Engineer: The target is the Fibrobacter succinogenes major paralogous domain-containing protein from Niastella caeni: MLHSNKQAYQLRLLKLLTFIVLGSYCLTACGQNKGAKSNSGDNELTGITMGTQVWAATNLDVVTFRNGDPIPEVKSNEEWEKAGKEGKPAWCYYENDAAKGKTYGRMYNWHAVNDARGLAPKGWHVPSNEEWIALENHVGVPVAGLRLKCDKGWMANGNGENFNNFCIPAGGYRDRNGRFHGASEFIYISGTTEEKDQKTNKLFIWGRGIQFENKDMMRCGLDKEFGLYVRCIKDSL

The starting nanobody is: QVQLVESGGALVQPGGSLRLSCAASGFTLSETSLRWYRQAPGKEREWVAGMPKKGESTSYEDSVKGRFTISRDDARNTVYLQMNSLKPEDTAVYYCNVLRGQRYWGQGTQVTVSS

This is the structural model for those sequences.
């Protein structure tokens, strides 16, 4: 017993619409990785040779760990402070402005940097303090900031030499309360080396800072709850 | 503990001069940069002058070049801002600032140039 062609036509249209919507949803979902590079798969970073080392040409801008798990974007000051206190990974753009991410990259808290799932893409890692020191020795310790800064975007006469196209931008940082500081004036960059302050018994991260008016690169003890930029270094083979 | 204490703010007539001081404690001034900022009513805080590490050049915002001079006394761990040819537009709270692990500000000192 066949029912009307109208019922069969409606069922076929419904299946067709469901297929189109699922196909469109799949394509949309696959394409919604706005301004981010996937951290799953192969080496996706461009390398710059610096003596015996190979460094990433730009600050890290991934939104997933190496295994593909997402890293939460945290925009509000309150949620940033909460993530730090609770030991949860987070990233942000400077002032939550995606346009600035094209120049600066993304900032990450320590909980993202130290996550066992791996923040750096396969074949790369977050530099140790010793790896930073080796770079500084290669370019000249007194002038490492001058040499490694971008040749634009630093305020006043603060632009650097952009040695070997290394181009460290003036990206600032985010404090533990979620406030942004110092775009165009300075940058803080994370490392992976923890150390205990002997006076306070608090753990800090050995990172690096560059200020617009200085020629050197500062070796900085940084708060684990800050938002900091990351510049990866290639694994040894 | 890092501390910055500004002093020397006053009411002055246009064309007058004033010397601000920023006394630093908890760090050695010769090893870091110290900066002067100012904030006029209803405006954002703006950079004025930079005293970099010892041996590096001072720098100034364009509107104060030739009128303001930043200097350092390492023995007193103090930075000065000599302000000459003051204009009503220089009326602001003046702050010093240092970056040491985080950004530190002083309390500010009021400069008023009365027309």
């Amino acid at each position: 017993m066949l029912h009307s062609n109208k019922q069969a036509y409606q069922l076929r249209l419904l299946k067709l619409l469901t297929f189109i919507v699922l196909g469109s949803y799949c394509l949309t979902a696959c394409g919604q990785n706005k301004g981010a590079k996937s951290n799953s798969g192969d080496n996706e970073l461009t390398g710059i040779t610096m003596g015996t080392q190979v460094w990433a040409a730009t600050n890290l801008d991934v939104v997933t760990f190496r295994n593909g798990d997402p890293i939460p974007e945290v925009k509000s000051n309150e949620e940033w402070e909460k993530a730090g206190k609770e030991g949860k990974p987070a990233w942000c753009y400077y002032e939550n402005d995606a346009a600035k991410g094209k120049t600066y990259g993304r900032m990450y808290n320590w909980h993202a940097v130290n996550d066992a799932r791996g923040l750096a893409p396969k074949g790369w890692h977050v530099p140790s303090n010793e790896e930073w020191i080796a770079l500084e020795n290669h370019v000249g310790v007194p002038v490492a900031g001058l040499r490694l800064k971008c040749d634009k975007g630093w305020m006043a006469n603060g632009n650097g030499e952009n040695f070997n196209n290394f181009c460290i931008p003036a990206g600032g940082y985010r404090d533990r309360n979620g406030r942004f500081h110092g775009a165009s004036e300075f940058i803080y960059i994370s490392g992976t080396t923890e150390e205990k302050d002997q006076k306070t018994n608090k753990l800090f991260i050995w990172g690096r800072g560059i200020q617009f008016e200085n020629k050197d690169m500062m070796r900085c003890g940084l708060d684990k709850e800050f938002g900091l930029y990351v510049r990866c270094i290639k694994d040894s083979l | 503990q890092v501390q910055l204490v500004e002093s020397g703010g006053a009411l002055v007539q246009p064309g007058g001069s004033l010397r601000l001081s920023c006394a630093a404690s908890g760090f050695t001034l010769s090893e870091t940069s110290l900066r002067w900022y100012r904030q006029a009513p209803g405006k954002e805080r703006e950079w004025v002058a930079g005293m970099p590490k010892k041996g590096e050049s001072t720098s100034y915002e364009d509107s104060v070049k030739g009128r303001f001079t930043i200097s350092r006394d390492d023995a007193r761990n103090t930075v000065y801002l000599q302000m000459n040819s003051l204009k009503p537009e220089d009326t602001a709270v003046y702050y010093c600032n240092v970056l040491r692990g985080q950004r530190y500000w002083g309390q500010g000192t009021q400069v008023t140039v009365s027309s």

All structures and binding changes here are computed predictions, not laboratory measurements.

The first variant is S59G, in CDR2, where the binder's Ser59 grazes target Phe212. What is the expected effect on binding?

Analyst: It is expected to diminish binding, so the starting design remains the incumbent. No reliable pose emerges, and so slight a contact does not explain the loss.

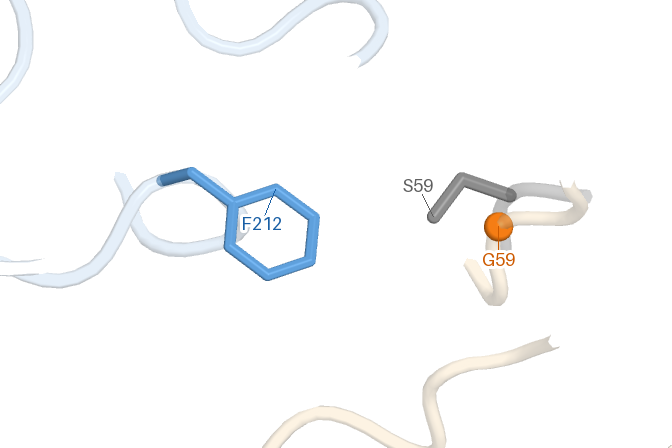
S59G beside target Phe212, with the old side chain gray, the new one orange and target residues blue. Only one of the repeated predictions is pictured each time, with dashes for its possible hydrogen bonds; only those that persist from model to model count as bonds in the text.

Engineer: In CDR3, the backbone of Gly101 hydrogen-bonds to target Tyr188. Is G101E predicted to gain affinity?

Analyst: Yes, predicted affinity improves, and the edit is kept. Glu101 lightly touches target Tyr188, Gly221, Leu222 and Phe226. The binder's Arg100 and Gln102 now make backbone hydrogen bonds to Tyr188, and its Leu99 reaches target Met218. The benefit may come from the loop resettling rather than from the charge.

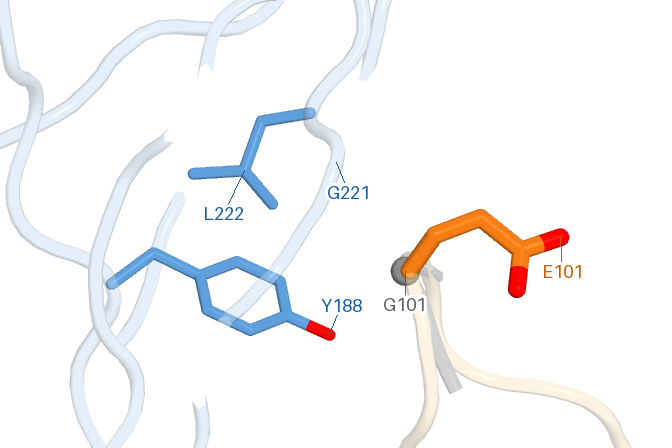
G101E with target Tyr188, Gly221 and Leu222.

Engineer: That Leu99, also in CDR3, rests against target Phe186, Tyr188, Gln211 and Met218. Is L99V favourable or unfavourable?

Analyst: Favourable in the prediction, so it joins the incumbent. Val99 gives up Met218, keeps the other contacts and adds a backbone hydrogen bond to Gln211. The binder's Arg35 also gains a salt bridge to target Glu185. A shorter, beta-branched side chain probably lets the backbone approach the target's strands.

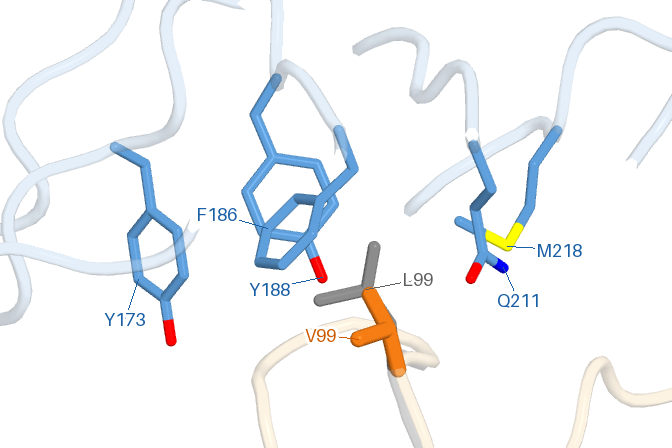
L99V with target Tyr173, Phe186, Tyr188, Gln211 and Met218.

Engineer: E56Q+S59E changes CDR2. Glu56 lies against target Asn214 and Lys215, hydrogen-bonding to the latter's backbone, while Ser59 brushes target Asn157 and Phe212. What should I expect?

Analyst: Much weaker predicted binding, so neither edit stays. The variant has no dependable pose. A carboxylate at 59 may be unwelcome, but the two effects cannot be separated.

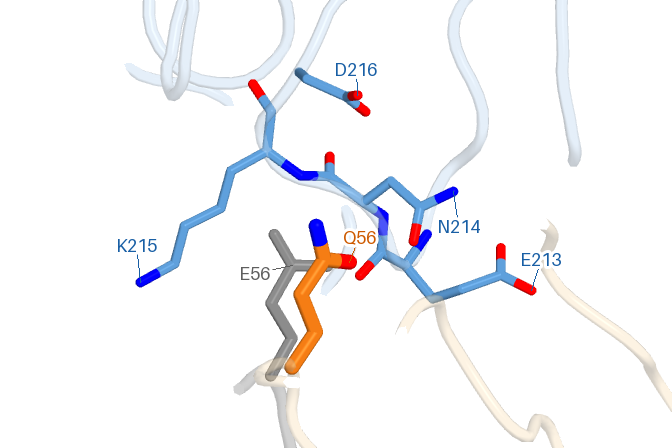
E56Q, overlaid on the earlier design's pose, with target Glu213, Asn214, Lys215 and Asp216.

Engineer: Take R35N+P52A+E101I. Arg35 in CDR1 forms salt bridges with target Glu185 and Glu213, hydrogen-bonds to Gln211 and leans on Phe212. Pro52 in CDR2 meets target Glu213, and Glu101 has its light contacts around target Tyr188. Does affinity rise?

Analyst: No, modelled affinity falls sharply, and the incumbent stands. The nanobody cannot be placed with confidence. Losing an arginine that pairs with two acidic residues is a plausible cause, though either other edit could contribute.

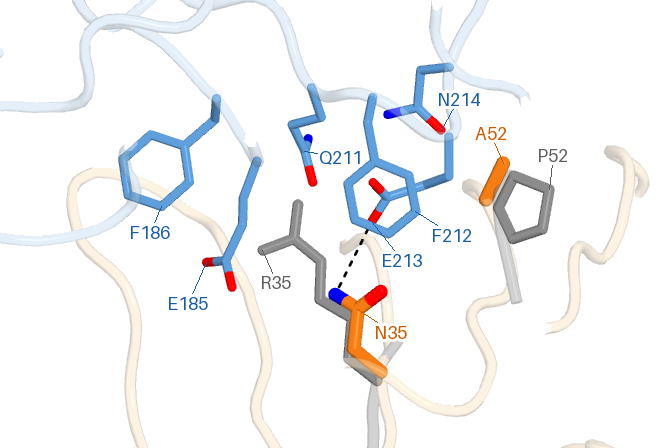
R35N and P52A with target Glu185, Phe186, Gln211, Phe212, Glu213 and Asn214.

Engineer: S33N+K53R+Q102G spans all three CDRs. Ser33 contacts target Glu213 and hydrogen-bonds to Asn214. Lys53 touches that asparagine, bonds to it through its backbone and pairs with target Asp216. Gln102 lies on target Phe226, its backbone bonded to Tyr188. Favourable or unfavourable?

Analyst: Favourable, as computed, and all three carry forward. Asn33 hydrogen-bonds to target Gln211, Glu213 and Asn214. Arg53 keeps the salt bridge and reaches target Met218. Gly102 retains the backbone bond, while Glu101 takes over from Arg100 in bonding to Tyr188 and settles against target Cys220 and Gly221. The binder's Pro52 loses its contact. A richer polar network and a more pliable CDR3 may both help, but no single edit can be credited.

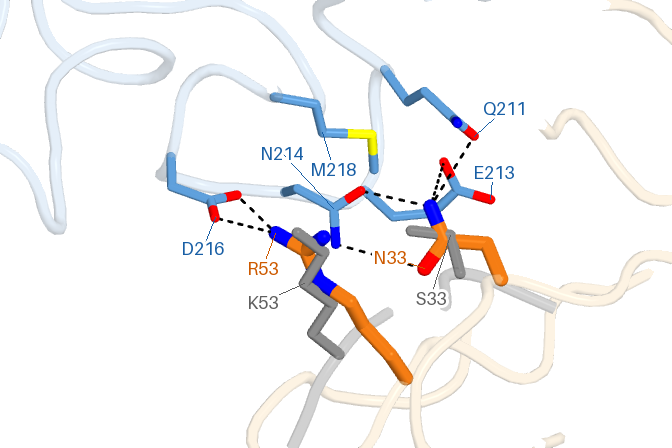
S33N and K53R with target Gln211, Glu213, Asn214, Asp216 and Met218.

Engineer: The binder's Ser59 now only skims target Phe212. What is S59D expected to do?

Analyst: It is expected to diminish binding greatly, so serine stays. Asp59 just reaches target Asn157, and the binder's Glu101 loses its bond to target Tyr188 and its contact with Cys220. Added negative charge could hurt, but glycine also fares worse, which suggests that serine itself supports the local structure.

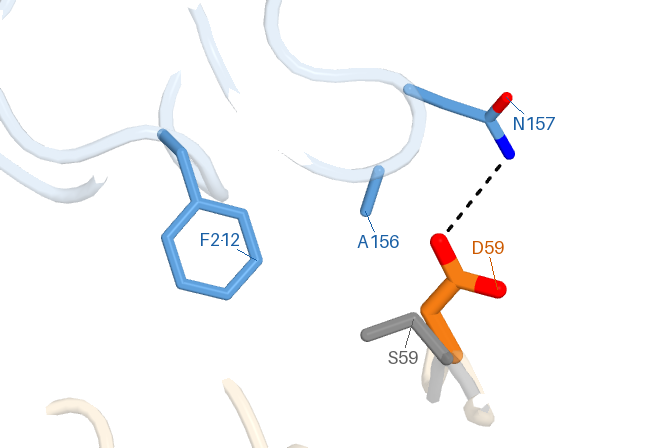
S59D with target Ala156, Asn157 and Phe212.

Engineer: The binder's Arg35 still engages target Glu185, Glu213, Gln211 and Phe212. Is R35Y a gain-of-affinity edit?

Analyst: No, predicted affinity drops steeply, and the edit is discarded. There is no trustworthy pose, but this time position 35 is isolated. Tyrosine, like asparagine, is neutral, so the two glutamates probably need a positive partner.

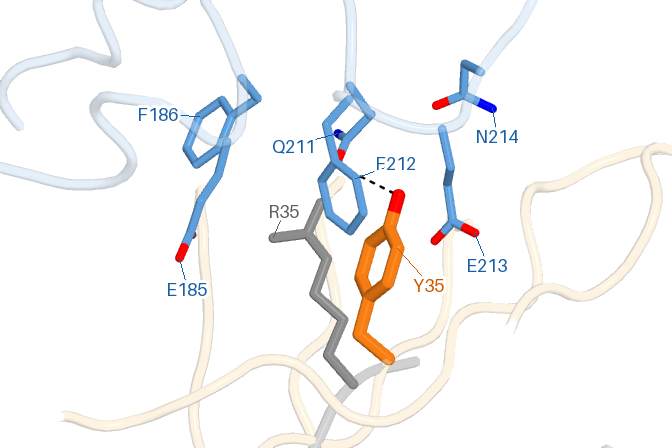
R35Y with target Glu185, Phe186, Gln211, Phe212, Glu213 and Asn214.

Engineer: Gly102 in CDR3 offers only its backbone bond to target Tyr188. Is G102Y favourable or unfavourable?

Analyst: Strongly unfavourable in the prediction, so glycine remains. Tyr102 hydrogen-bonds to target Asp223 and lies against Phe226, but its backbone bond is gone. The binder's Glu101 also loses its Tyr188 bond and its packing with target Cys220 and Gly221. The new contacts seem to cost the loop its close fit.

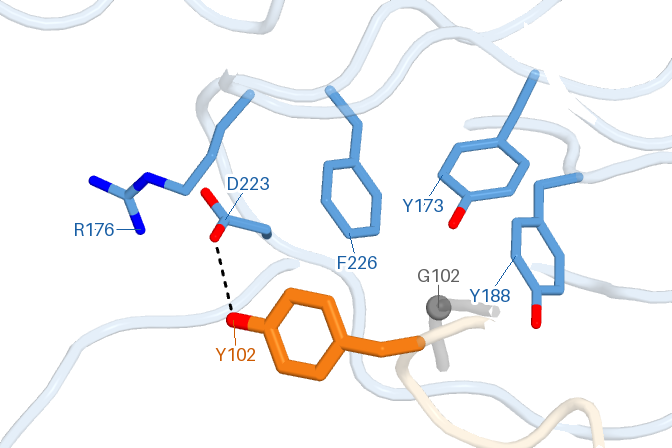
G102Y with target Tyr173, Arg176, Tyr188, Asp223 and Phe226.

Engineer: E101M+R103H alters CDR3. Glu101 lies along target Cys220, Gly221 and Leu222, hydrogen-bonding to Tyr188 and the Gly221 backbone. Arg103 has a backbone bond to target Tyr173, a contact with His181 and a salt bridge to Glu185. What is the expected effect?

Analyst: Binding is expected to weaken severely, leaving the incumbent unchanged. No convincing pose is found. Methionine cannot reproduce glutamate's polar interactions and histidine is mostly uncharged, but which matters is unresolved here.

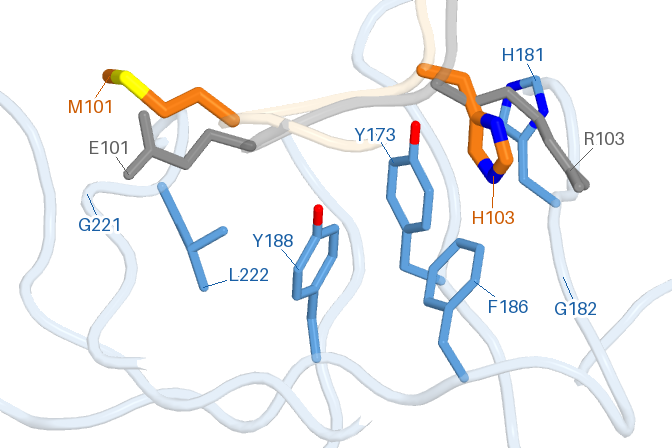
E101M and R103H with target Tyr173, His181, Phe186, Tyr188, Gly221 and Leu222.

Engineer: Consider R53H+R100N+G102A. Arg53 pairs with target Asp216 and touches Asn214 and Met218. The binder's Arg100 grazes target Tyr188, to which its Gly102 bonds. Does affinity improve?

Analyst: No, computed affinity is far lower, and none is kept. With no reliable pose, I can only suggest a lost salt bridge at 53 or reduced backbone freedom at 102. The edit at 100 may matter too.

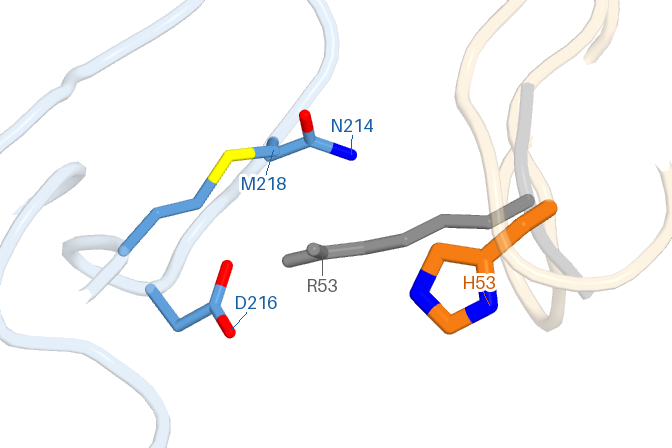
R53H, overlaid on the earlier design's pose, with target Asn214, Asp216 and Met218.

Engineer: The binder's Glu56 now only brushes target Glu213, Asn214 and Lys215, while its Arg103 holds target Tyr173, His181 and Glu185. Is E56G+R103S favourable or unfavourable?

Analyst: Favourable, as modelled, and this variant becomes the incumbent. Gly56 makes no lasting contact. Ser103 gives up the salt bridge but keeps the backbone bond and nestles against Tyr173 and His181. The binder's Pro52 regains target Glu213. The bridge may be dispensable because binder Arg35 still pairs with Glu185, though either edit could supply the gain.

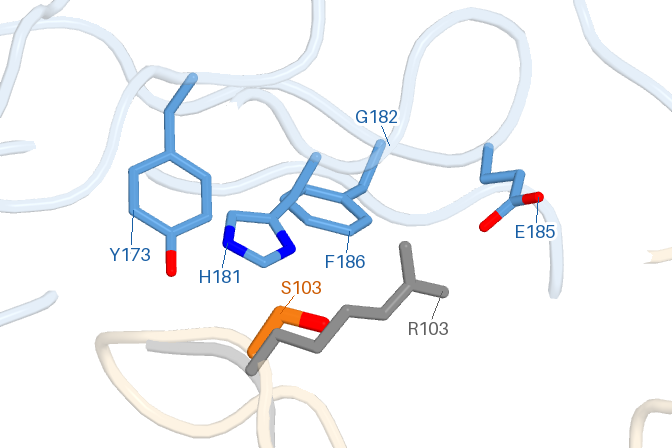
R103S with target Tyr173, His181, Gly182, Glu185 and Phe186.

Engineer: G102S puts a small side chain on the glycine that bonds to target Tyr188. What effect is expected?

Analyst: A large loss of predicted binding, so it is dropped. Ser102 only skims target Tyr173, Tyr188 and Phe226. The binder's Glu101 again loses its Tyr188 bond and Cys220 contact, and its Val99 loses packing with target Gln211. Since serine and tyrosine both disturb the loop, this arrangement probably depends on glycine.

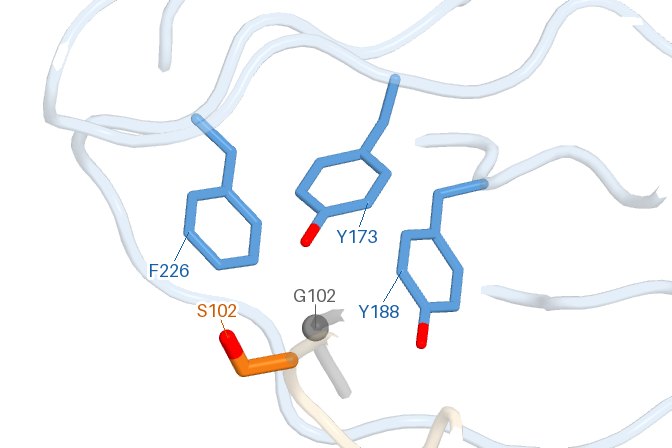
G102S with target Tyr173, Tyr188 and Phe226.

Engineer: Asn33 in CDR1 hydrogen-bonds to target Gln211, Glu213 and Asn214, and Arg100 in CDR3 lightly touches target Tyr188. Does N33R+R100S gain affinity?

Analyst: No, it greatly reduces predicted affinity, and the incumbent holds. The pose is uncertain. Arginine may be too long for a polar site that accepts serine and asparagine, despite the nearby glutamate, but R100S is not ruled out.

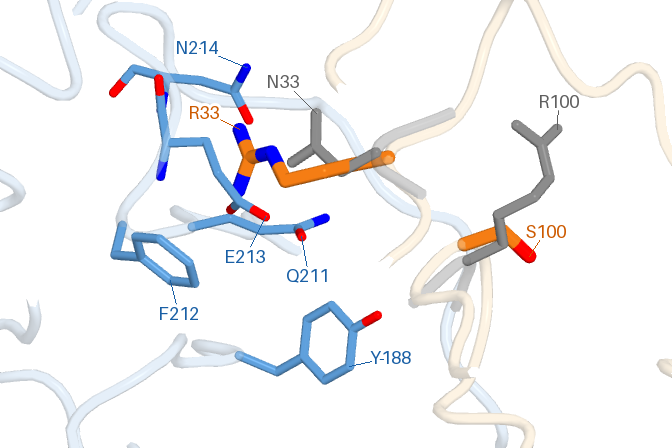
N33R and R100S, overlaid on the earlier design's pose, with target Tyr188, Gln211, Phe212, Glu213 and Asn214.

Engineer: Pro52 in CDR2 sits against target Glu213. Is P52F favourable or unfavourable?

Analyst: Predicted to be very unfavourable, so proline stays. Phe52 still meets Glu213, but neighbouring Arg53 loses its packing with target Asn214 and Met218, and binder Glu101 loses its bond to target Tyr188. Compact, rigid proline probably helps position CDR2.

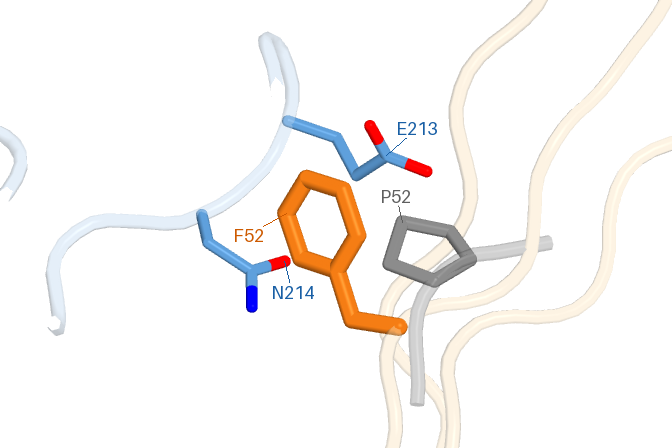
P52F with target Glu213 and Asn214.

Engineer: Which design is best overall?

Analyst: The incumbent carrying S33N+K53R+E56G+L99V+G101E+Q102G+R103S. It is predicted to bind far better than the start, with a confidently modelled interface: QVQLVESGGALVQPGGSLRLSCAASGFTLSETNLRWYRQAPGKEREWVAGMPRKGGSTSYEDSVKGRFTISRDDARNTVYLQMNSLKPEDTAVYYCNVVREGSYWGQGTQVTVSS

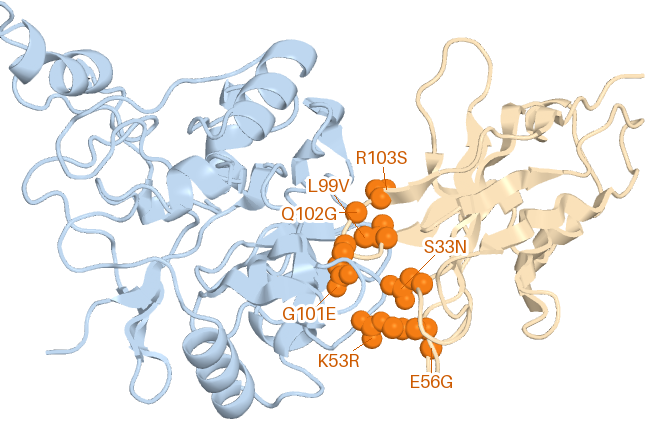
The final complex, with the target pale blue, the binder pale orange and side chains that differ from the start as orange spheres.

Engineer: What does this target want from a binder?

Analyst: The predictions favour arginine at binder position 35, between target Glu185 and Glu213, and a compact polar residue at 33 for target Gln211, Glu213 and Asn214. In CDR2 they favour proline at 52 and a positive side chain at 53 facing target Asp216. Framework Tyr37 bonds to target Glu185, and framework Trp47 covers target Met155 and Phe212, though neither is varied.

In CDR3 they favour close backbone contact with target Gln211, Tyr188 and Tyr173, using valine at 99, glutamate at 101 and glycine at 102, with serine sufficient at 103. They disfavour removing the charge at 35, adding bulk at 52, replacing Ser59 with glycine or an acid, and adding a side chain at 102, even one that makes new contacts.